# Reading a minibinder interface with an AraC family ligand binding domain

Target, from an AraC family ligand binding domain-containing protein of Edwardsiella tarda: MEHPLIAPHIAASRYGAIVIARTIEPTGRLAQKHSHSRGQLVCTFNGVMIIQLAEGAWLLLPRYLLWLPPHHPHCLQSPAQPATGIALYIRPRACIRLPRQPCILPLSSLLQVALQRALT

Starting minibinder, 63 residues: MTKEEEIEELLELLLKEKDTISSINFYIIKIILEDMAKKEEKKEKGGGYEQLSFLIKKLKELN

A model of the two together, with the target as the first chain:
Amino acid sequence: MEHPLIAPHIAASRYGAIVIARTIEPTGRLAQKHSHSRGQLVCTFNGVMIIQLAEGAWLLLPRYLLWLPPHHPHCLQSPAQPATGIALYIRPRACIRLPRQPCILPLSSLLQVALQRALT
Amino acid sequence: MTKEEEIEELLELLLKEKDTISSINFYIIKIILEDMAKKEEKKEKGGGYEQLSFLIKKLKELN
């Protein structure tokens, strides 16, 4: 249930359309899968993330984004070194036009820069 | 970098990539830019709001 770097931002932002935060995914034992009402976009700047889903284990590399629909159970981890990146949480109403299943897609340079600028 | 310079960078990237950006990337960019514009509108010296509004308008025209 608890993500030390993310959970407080999600709770504090229940009024906003998006919440954006830097993430640090430590190496080590997998946490229990969790879910939340906001859809989640993840990208990594350095390092690789493993995403544990009911559908299997997926690998997220730099220059790609991971989309997780609202309520989809997942667990993120880094296999070798701590991975850092950005997580964007989108309120459910805005996710209606986004895919209903998880996917990995190329991350455009425009989206990458927009995410970085939104953090400041 | 000033907010105006950051927004100009985003406009340059939009023009460069307009024909290749996936619809999912496009929609998420719109959500982010709209949130940024709302935050800029609330500042006492919201110098980036007009430029963000222009960028959002251009994004919608290309979609």

The site is largely hydrophobic. Binder helix 1 lies against target Leu110, Val113, Ala114 and Arg117. Binder helix 2 covers target Leu41, Leu88, Leu98, Leu111 and Leu115, and hydrogen bonds to Pro106 and Ser108.

All structures and outcomes here are computed predictions, not measurements. Each variant is built on, and compared with, the best design so far, called the reference.

## The two helical faces

Does Y27F make the binder stick better? No, predicted binding stays roughly where it was. Binder Tyr27, on helix 2, hydrogen bonds to the backbone of target Ala94 and rests against Arg97 and Leu98. Phenylalanine lacks the hydroxyl and keeps only the Arg97 contact, suggesting that this hydrogen bond contributes little.

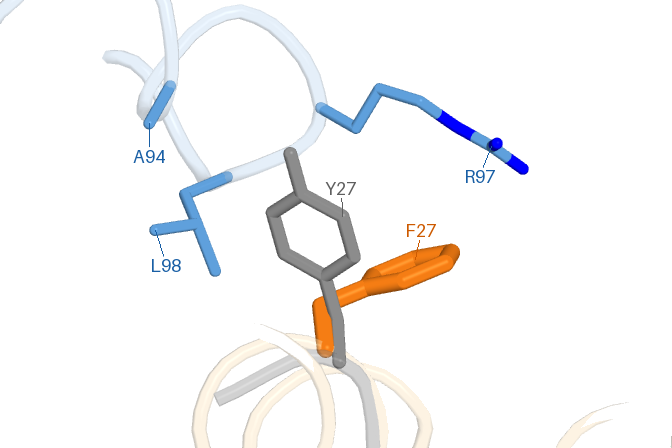
Y27F, with the old side chain in gray, the new in orange, and target Ala94, Arg97 and Leu98 in blue. Only one of the repeated predictions is pictured each time, with dashes for its possible hydrogen bonds; the description keeps to bonds found in a majority of the models.

Is the binder improved by I28M, I31G, I32R and D35E together? It appears not; predicted binding worsens sharply, and no reliable bound arrangement emerges. In the reference, binder Ile28 and Ile32 nestle among target leucines. Burying arginine there is probably costly, and glycine may loosen helix 2, but the four effects cannot be separated.

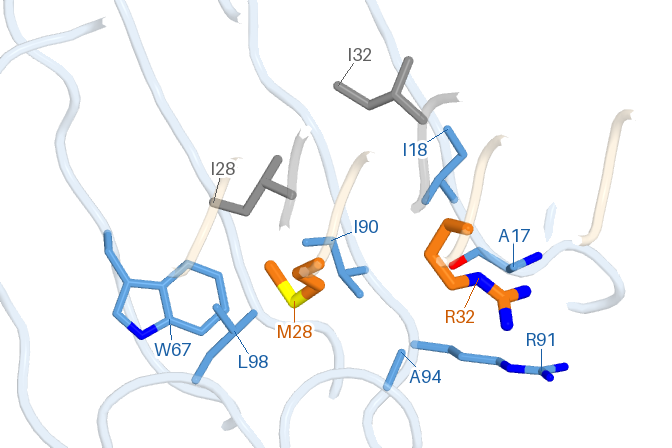
I32R and I28M, overlaid on the reference pose near target Ile18, Trp67, Ile90 and Leu98.

Does E6A help or hurt? It hurts predicted binding. Binder Glu6, on helix 1, touches target Arg117, and so does alanine, so the contacts do not explain the decline. Losing a negative charge near the arginine is one possible cause.

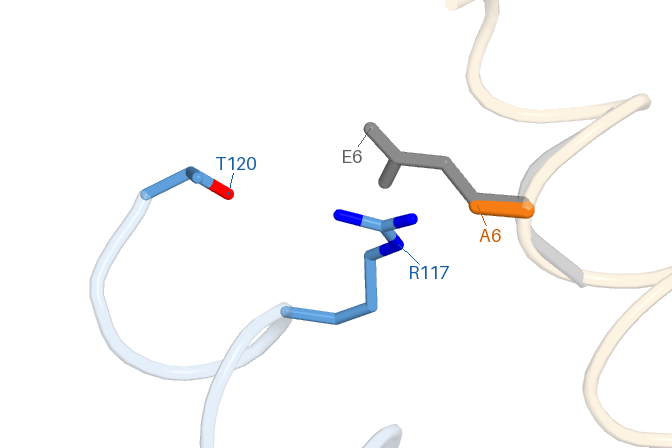
E6A beside target Arg117 and Thr120.

Does the design bind better with E6Y, L10E, I29R and M36I? No, it is predicted to bind far worse, with no dependable placement on the target. Binder Leu10 and Ile29 normally meet target Leu110 from separate helices, while Glu6 and Met36 touch target Arg117 and Ala118, respectively. New charges around Leu110 plausibly disrupt packing, though the other substitutions may share the blame.

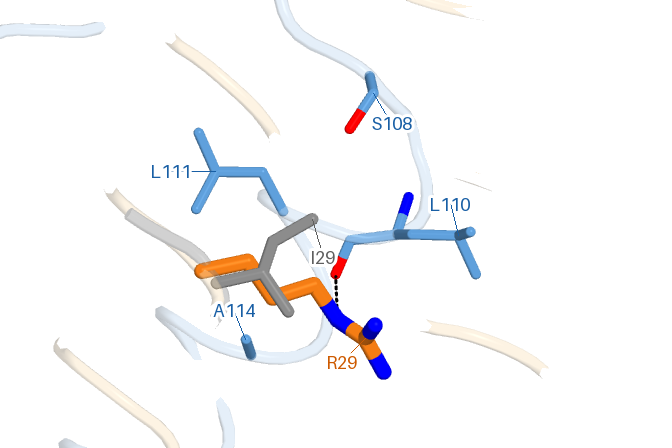
I29R with target Ser108, Leu110, Leu111 and Ala114.

Do E6Q, E17L, I21L and I32E improve complementarity? No, modelled binding falls steeply, and the pose becomes uncertain. Leucine cannot reproduce binder Glu17's hydrogen bonds to target Ser109 and the Leu110 backbone. Binder Glu32 would also bring charge to nonpolar target Leu88, Ala114 and Leu115. Either could contribute, but neither is tested alone.

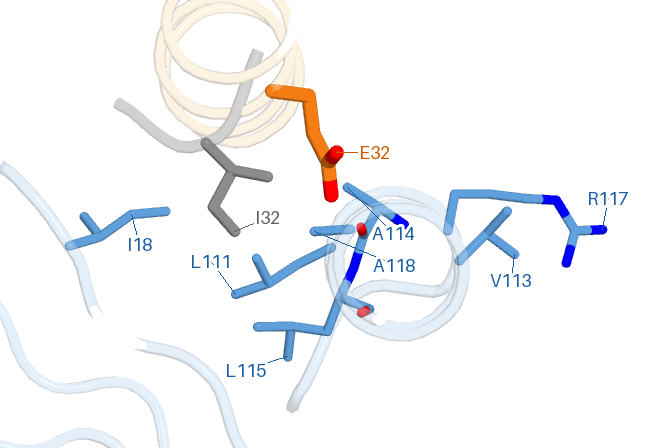
I32E, overlaid on the reference pose near target Ile18, Ala114 and Leu115.

## Around target Leu111 and along its helix

Does I29N make the binder hold on more tightly? No, predicted binding is much weaker, with no convincing complex. Binder Ile29 sits against target Leu110 and Leu111. Asparagine's amide would probably give up water there without finding hydrogen bond partners in return.

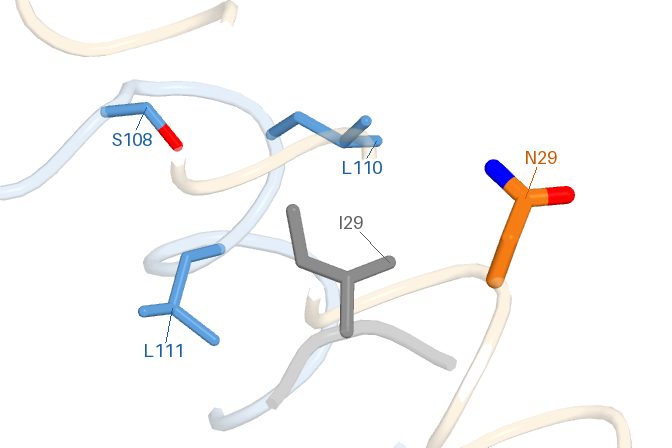
I29N, overlaid on the reference pose beside target Ser108, Leu110 and Leu111.

Is the binder improved by N25F? It appears not; computed binding is far worse. Binder Asn25, on helix 2, hydrogen bonds to the backbone of target Pro106 and to both backbone and side chain of Ser108. Phenylalanine touches target Leu65, Leu105, Pro106 and Leu111 but makes none of those bonds, and binder Glu17 loses its bond to target Ser109. Added hydrophobic contact apparently cannot replace this polar anchor.

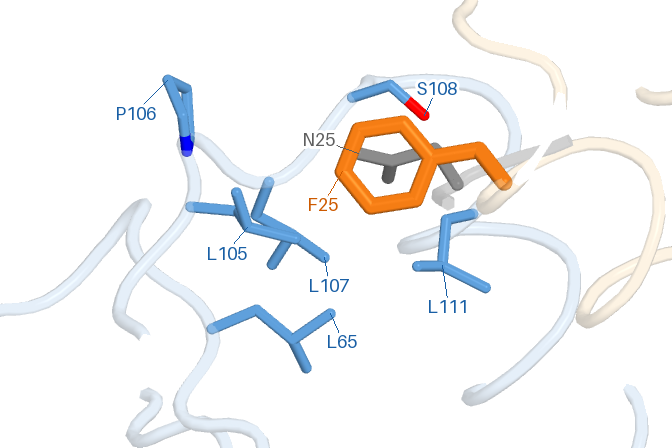
N25F among target Leu65, Leu105, Pro106, Ser108 and Leu111.

Do K3N, L10I, I28V and D35E help or hurt? Neither, by prediction. Binder Val28 keeps isoleucine's contacts with target Leu41, Leu98 and Leu111. Binder Ile10 retains only target Leu110, while the longer Glu35 gains hydrogen bonds to the target backbone at Gly16 and Ala17. The salt bridge with target Arg117 passes from binder Glu9 to Glu6. Gains and losses may cancel.

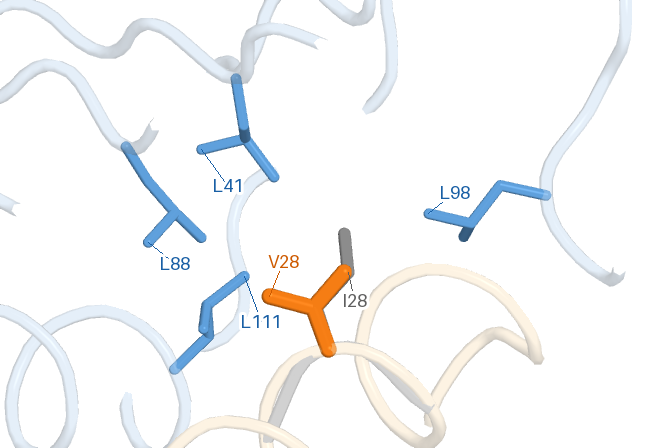
I28V with target Leu41, Leu88, Leu98 and Leu111.

Does the design bind better with M36I? No, it is expected to bind far worse. Binder Met36 touches target Ala118, and isoleucine touches Arg117 as well. Salt bridges to Arg117 rearrange, and binder Asn25 loses its bond to the target Ser108 backbone and its Leu111 contact. Isoleucine branches close to the backbone and may shift helix 2 where flexible methionine fits.

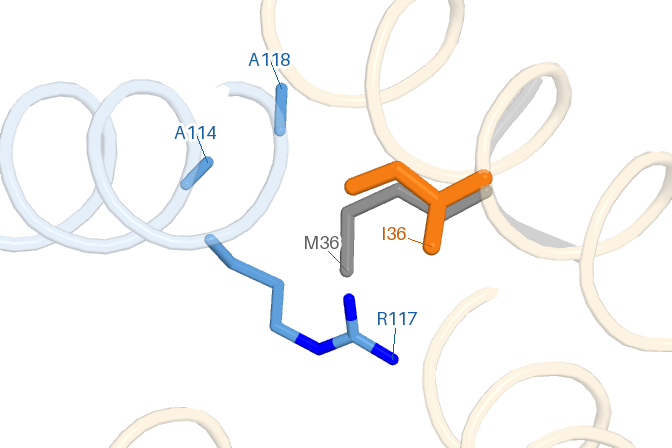
M36I beside target Ala114, Arg117 and Ala118.

Does I29A improve the fit? No, predicted binding is essentially unchanged, and the starting design remains the reference. Binder Ala29 still touches target Leu110 and Leu111. Set beside I29N, this suggests that being nonpolar matters more here than being large.

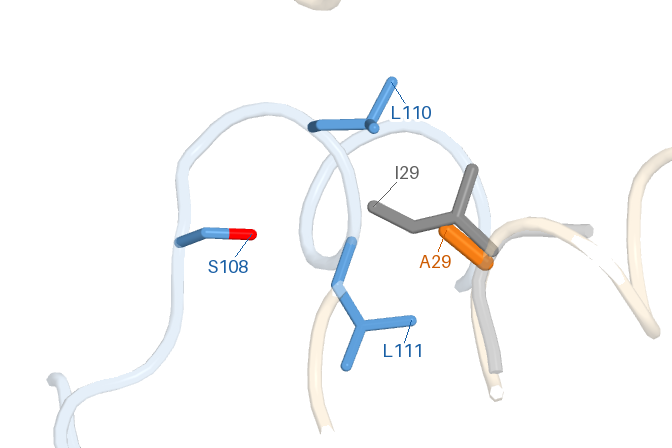
I29A with target Ser108, Leu110 and Leu111.

## The connecting loop and helix 1

Does S22D make the binder stick better? Yes, it improves predicted binding, and this variant becomes the reference. Binder Ser22, in the loop between the helices, has no persistent target contact, and aspartate only grazes target Pro106. That hardly explains the gain, though aspartate near the start of a helix can stabilize it.

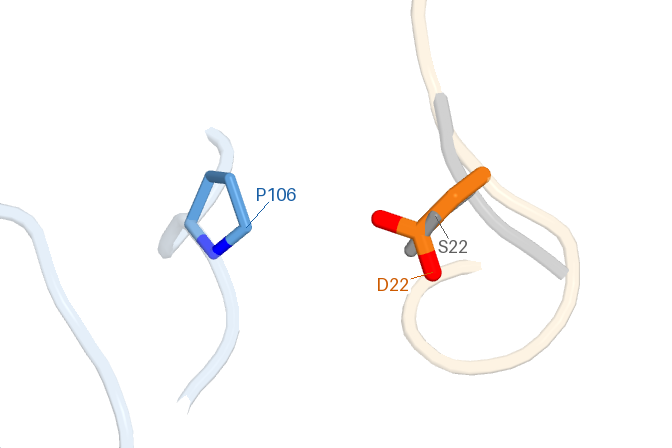
S22D near target Pro106.

Is the binder improved by E6I, L14Q, E17I and I21V? It appears not; predicted binding drops greatly, and the binder cannot be placed with confidence. In the reference, binder Leu14, Glu17 and Ile21 surround target Leu110. Making position 14 polar while removing Glu17's hydrogen bonds may spoil that arrangement, but no single cause is isolated.

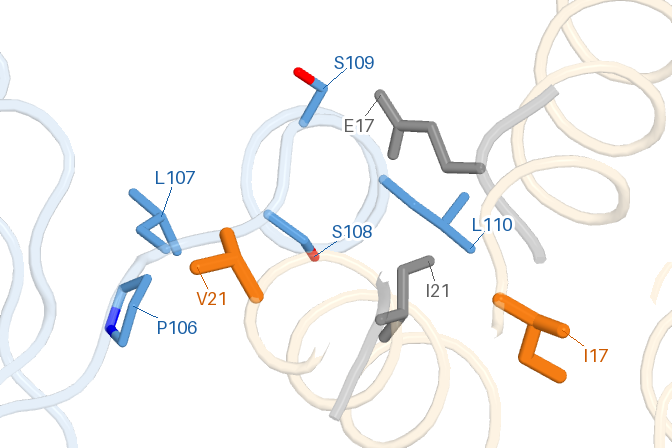
E17I and I21V, overlaid on the reference pose along target Pro106 through Leu110.

Does L10R help or hurt? It hurts badly in the prediction. Binder Leu10 covers target Leu110, Val113 and Ala114, whereas arginine finds no lasting contact. Binder Glu6 and Glu9 also lose their hold on target Arg117. A long, positive side chain seems ill suited to a nonpolar patch beside another arginine.

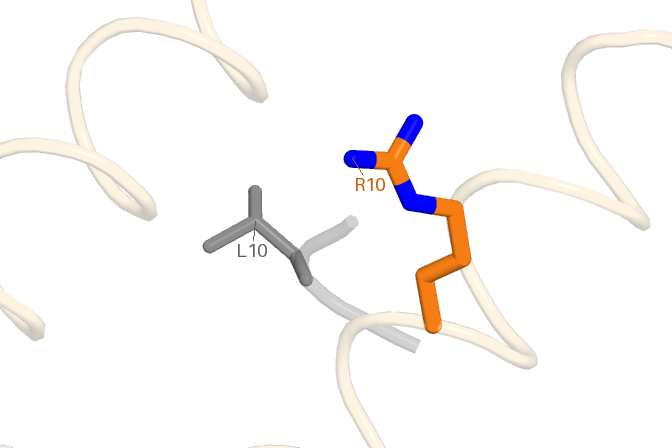
L10R, with the reference binder overlaid on the new pose and no target residue close enough to draw.

## Helix 2 and its surroundings

Does the design bind better with E8Q, I24V, Y27Q and K45E? Yes, it is predicted to, and all four enter the reference. Binder Val24 keeps isoleucine's contacts with target Pro99 and Leu105. Binder Gln27 stays against target Arg97 and Leu98 without tyrosine's bond to Ala94. Binder positions 8 and 45 make no regular contact before or after. Elsewhere, binder Lys3 gains hydrogen bonds to target Thr120 and the Arg117 backbone, while helix 1 sheds some packing. The credit belongs to the group.

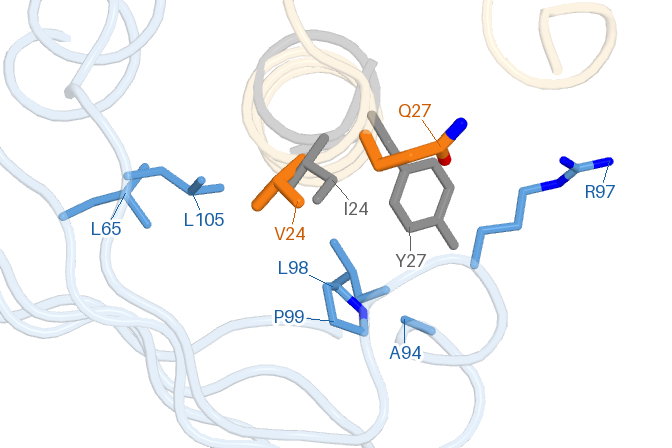
I24V and Y27Q with target Ala94, Arg97, Leu98, Pro99 and Leu105.

Does E41K improve the match with the target? Yes, computed binding improves, and the substitution is carried forward. Neither residue at this helix 2 position steadily touches the target, and binder Glu6 and Leu10 actually lose interactions. The contacts leave the gain unexplained; altered charge balance within the binder is one possibility.

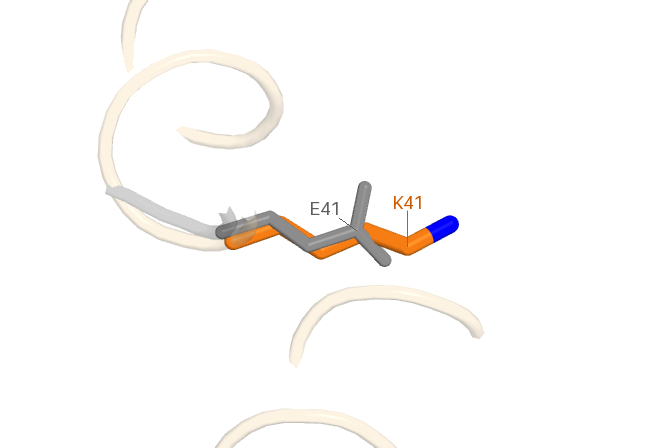
E41K, with no target residue near enough to draw.

Does I31V make the binder hold on better? No, predicted binding stays about level, so the reference keeps Ile31. This helix 2 residue touches target Ile90 and Ala94, whereas the shorter valine reaches only Ala94. Binder Asn63 also loses a hydrogen bond to target Arg97. Neither lost interaction appears essential.

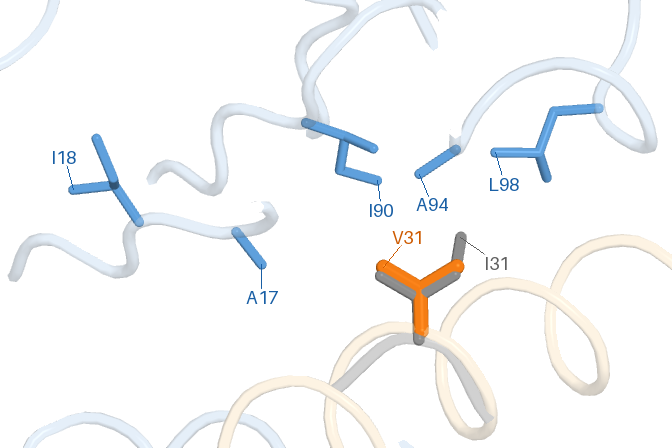
I31V near target Ile18, Ile90, Ala94 and Leu98.

## The whole interface

The best design carries E8Q, S22D, I24V, Y27Q, E41K and K45E. It is predicted to bind far better than the start, with a confidently modelled interface.

Final sequence: MTKEEEIQELLELLLKEKDTIDSVNFQIIKIILEDMAKKEKKKEEGGGYEQLSFLIKKLKELN

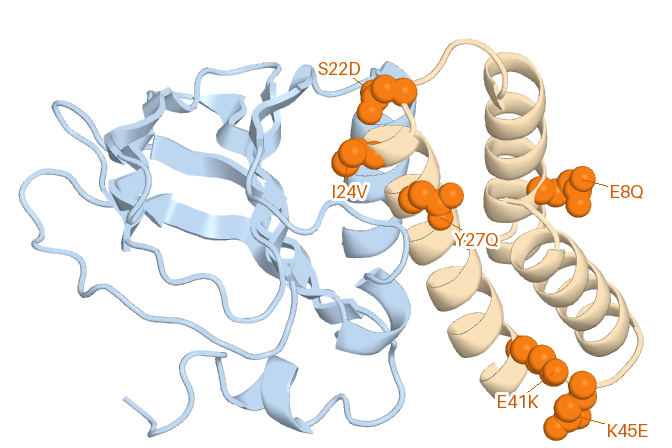
The final complex, with the target in pale blue, the binder in pale orange and the substituted side chains as orange spheres.

The predictions favor a nonpolar binder face with a polar anchor. On helix 2, Ile28, Ile29 and Ile32 cover the target's leucines, Asn25 bonds to target Pro106 and Ser108, and flexible Met36 meets target Ala118. On helix 1, they favor hydrophobic side chains at positions 10, 13 and 14, with acidic ones near target Arg117.

Smaller nonpolar residues appear tolerated at binder positions 29 and 31 and, alongside other substitutions, at 24 and 28. Position 27 need not be aromatic, and Asp22 and Lys41 are favored despite little or no contact. The predictions argue against charged or polar groups within the hydrophobic face, especially at positions 10 and 29, against trading Asn25's hydrogen bonds for bulk, and against isoleucine at position 36.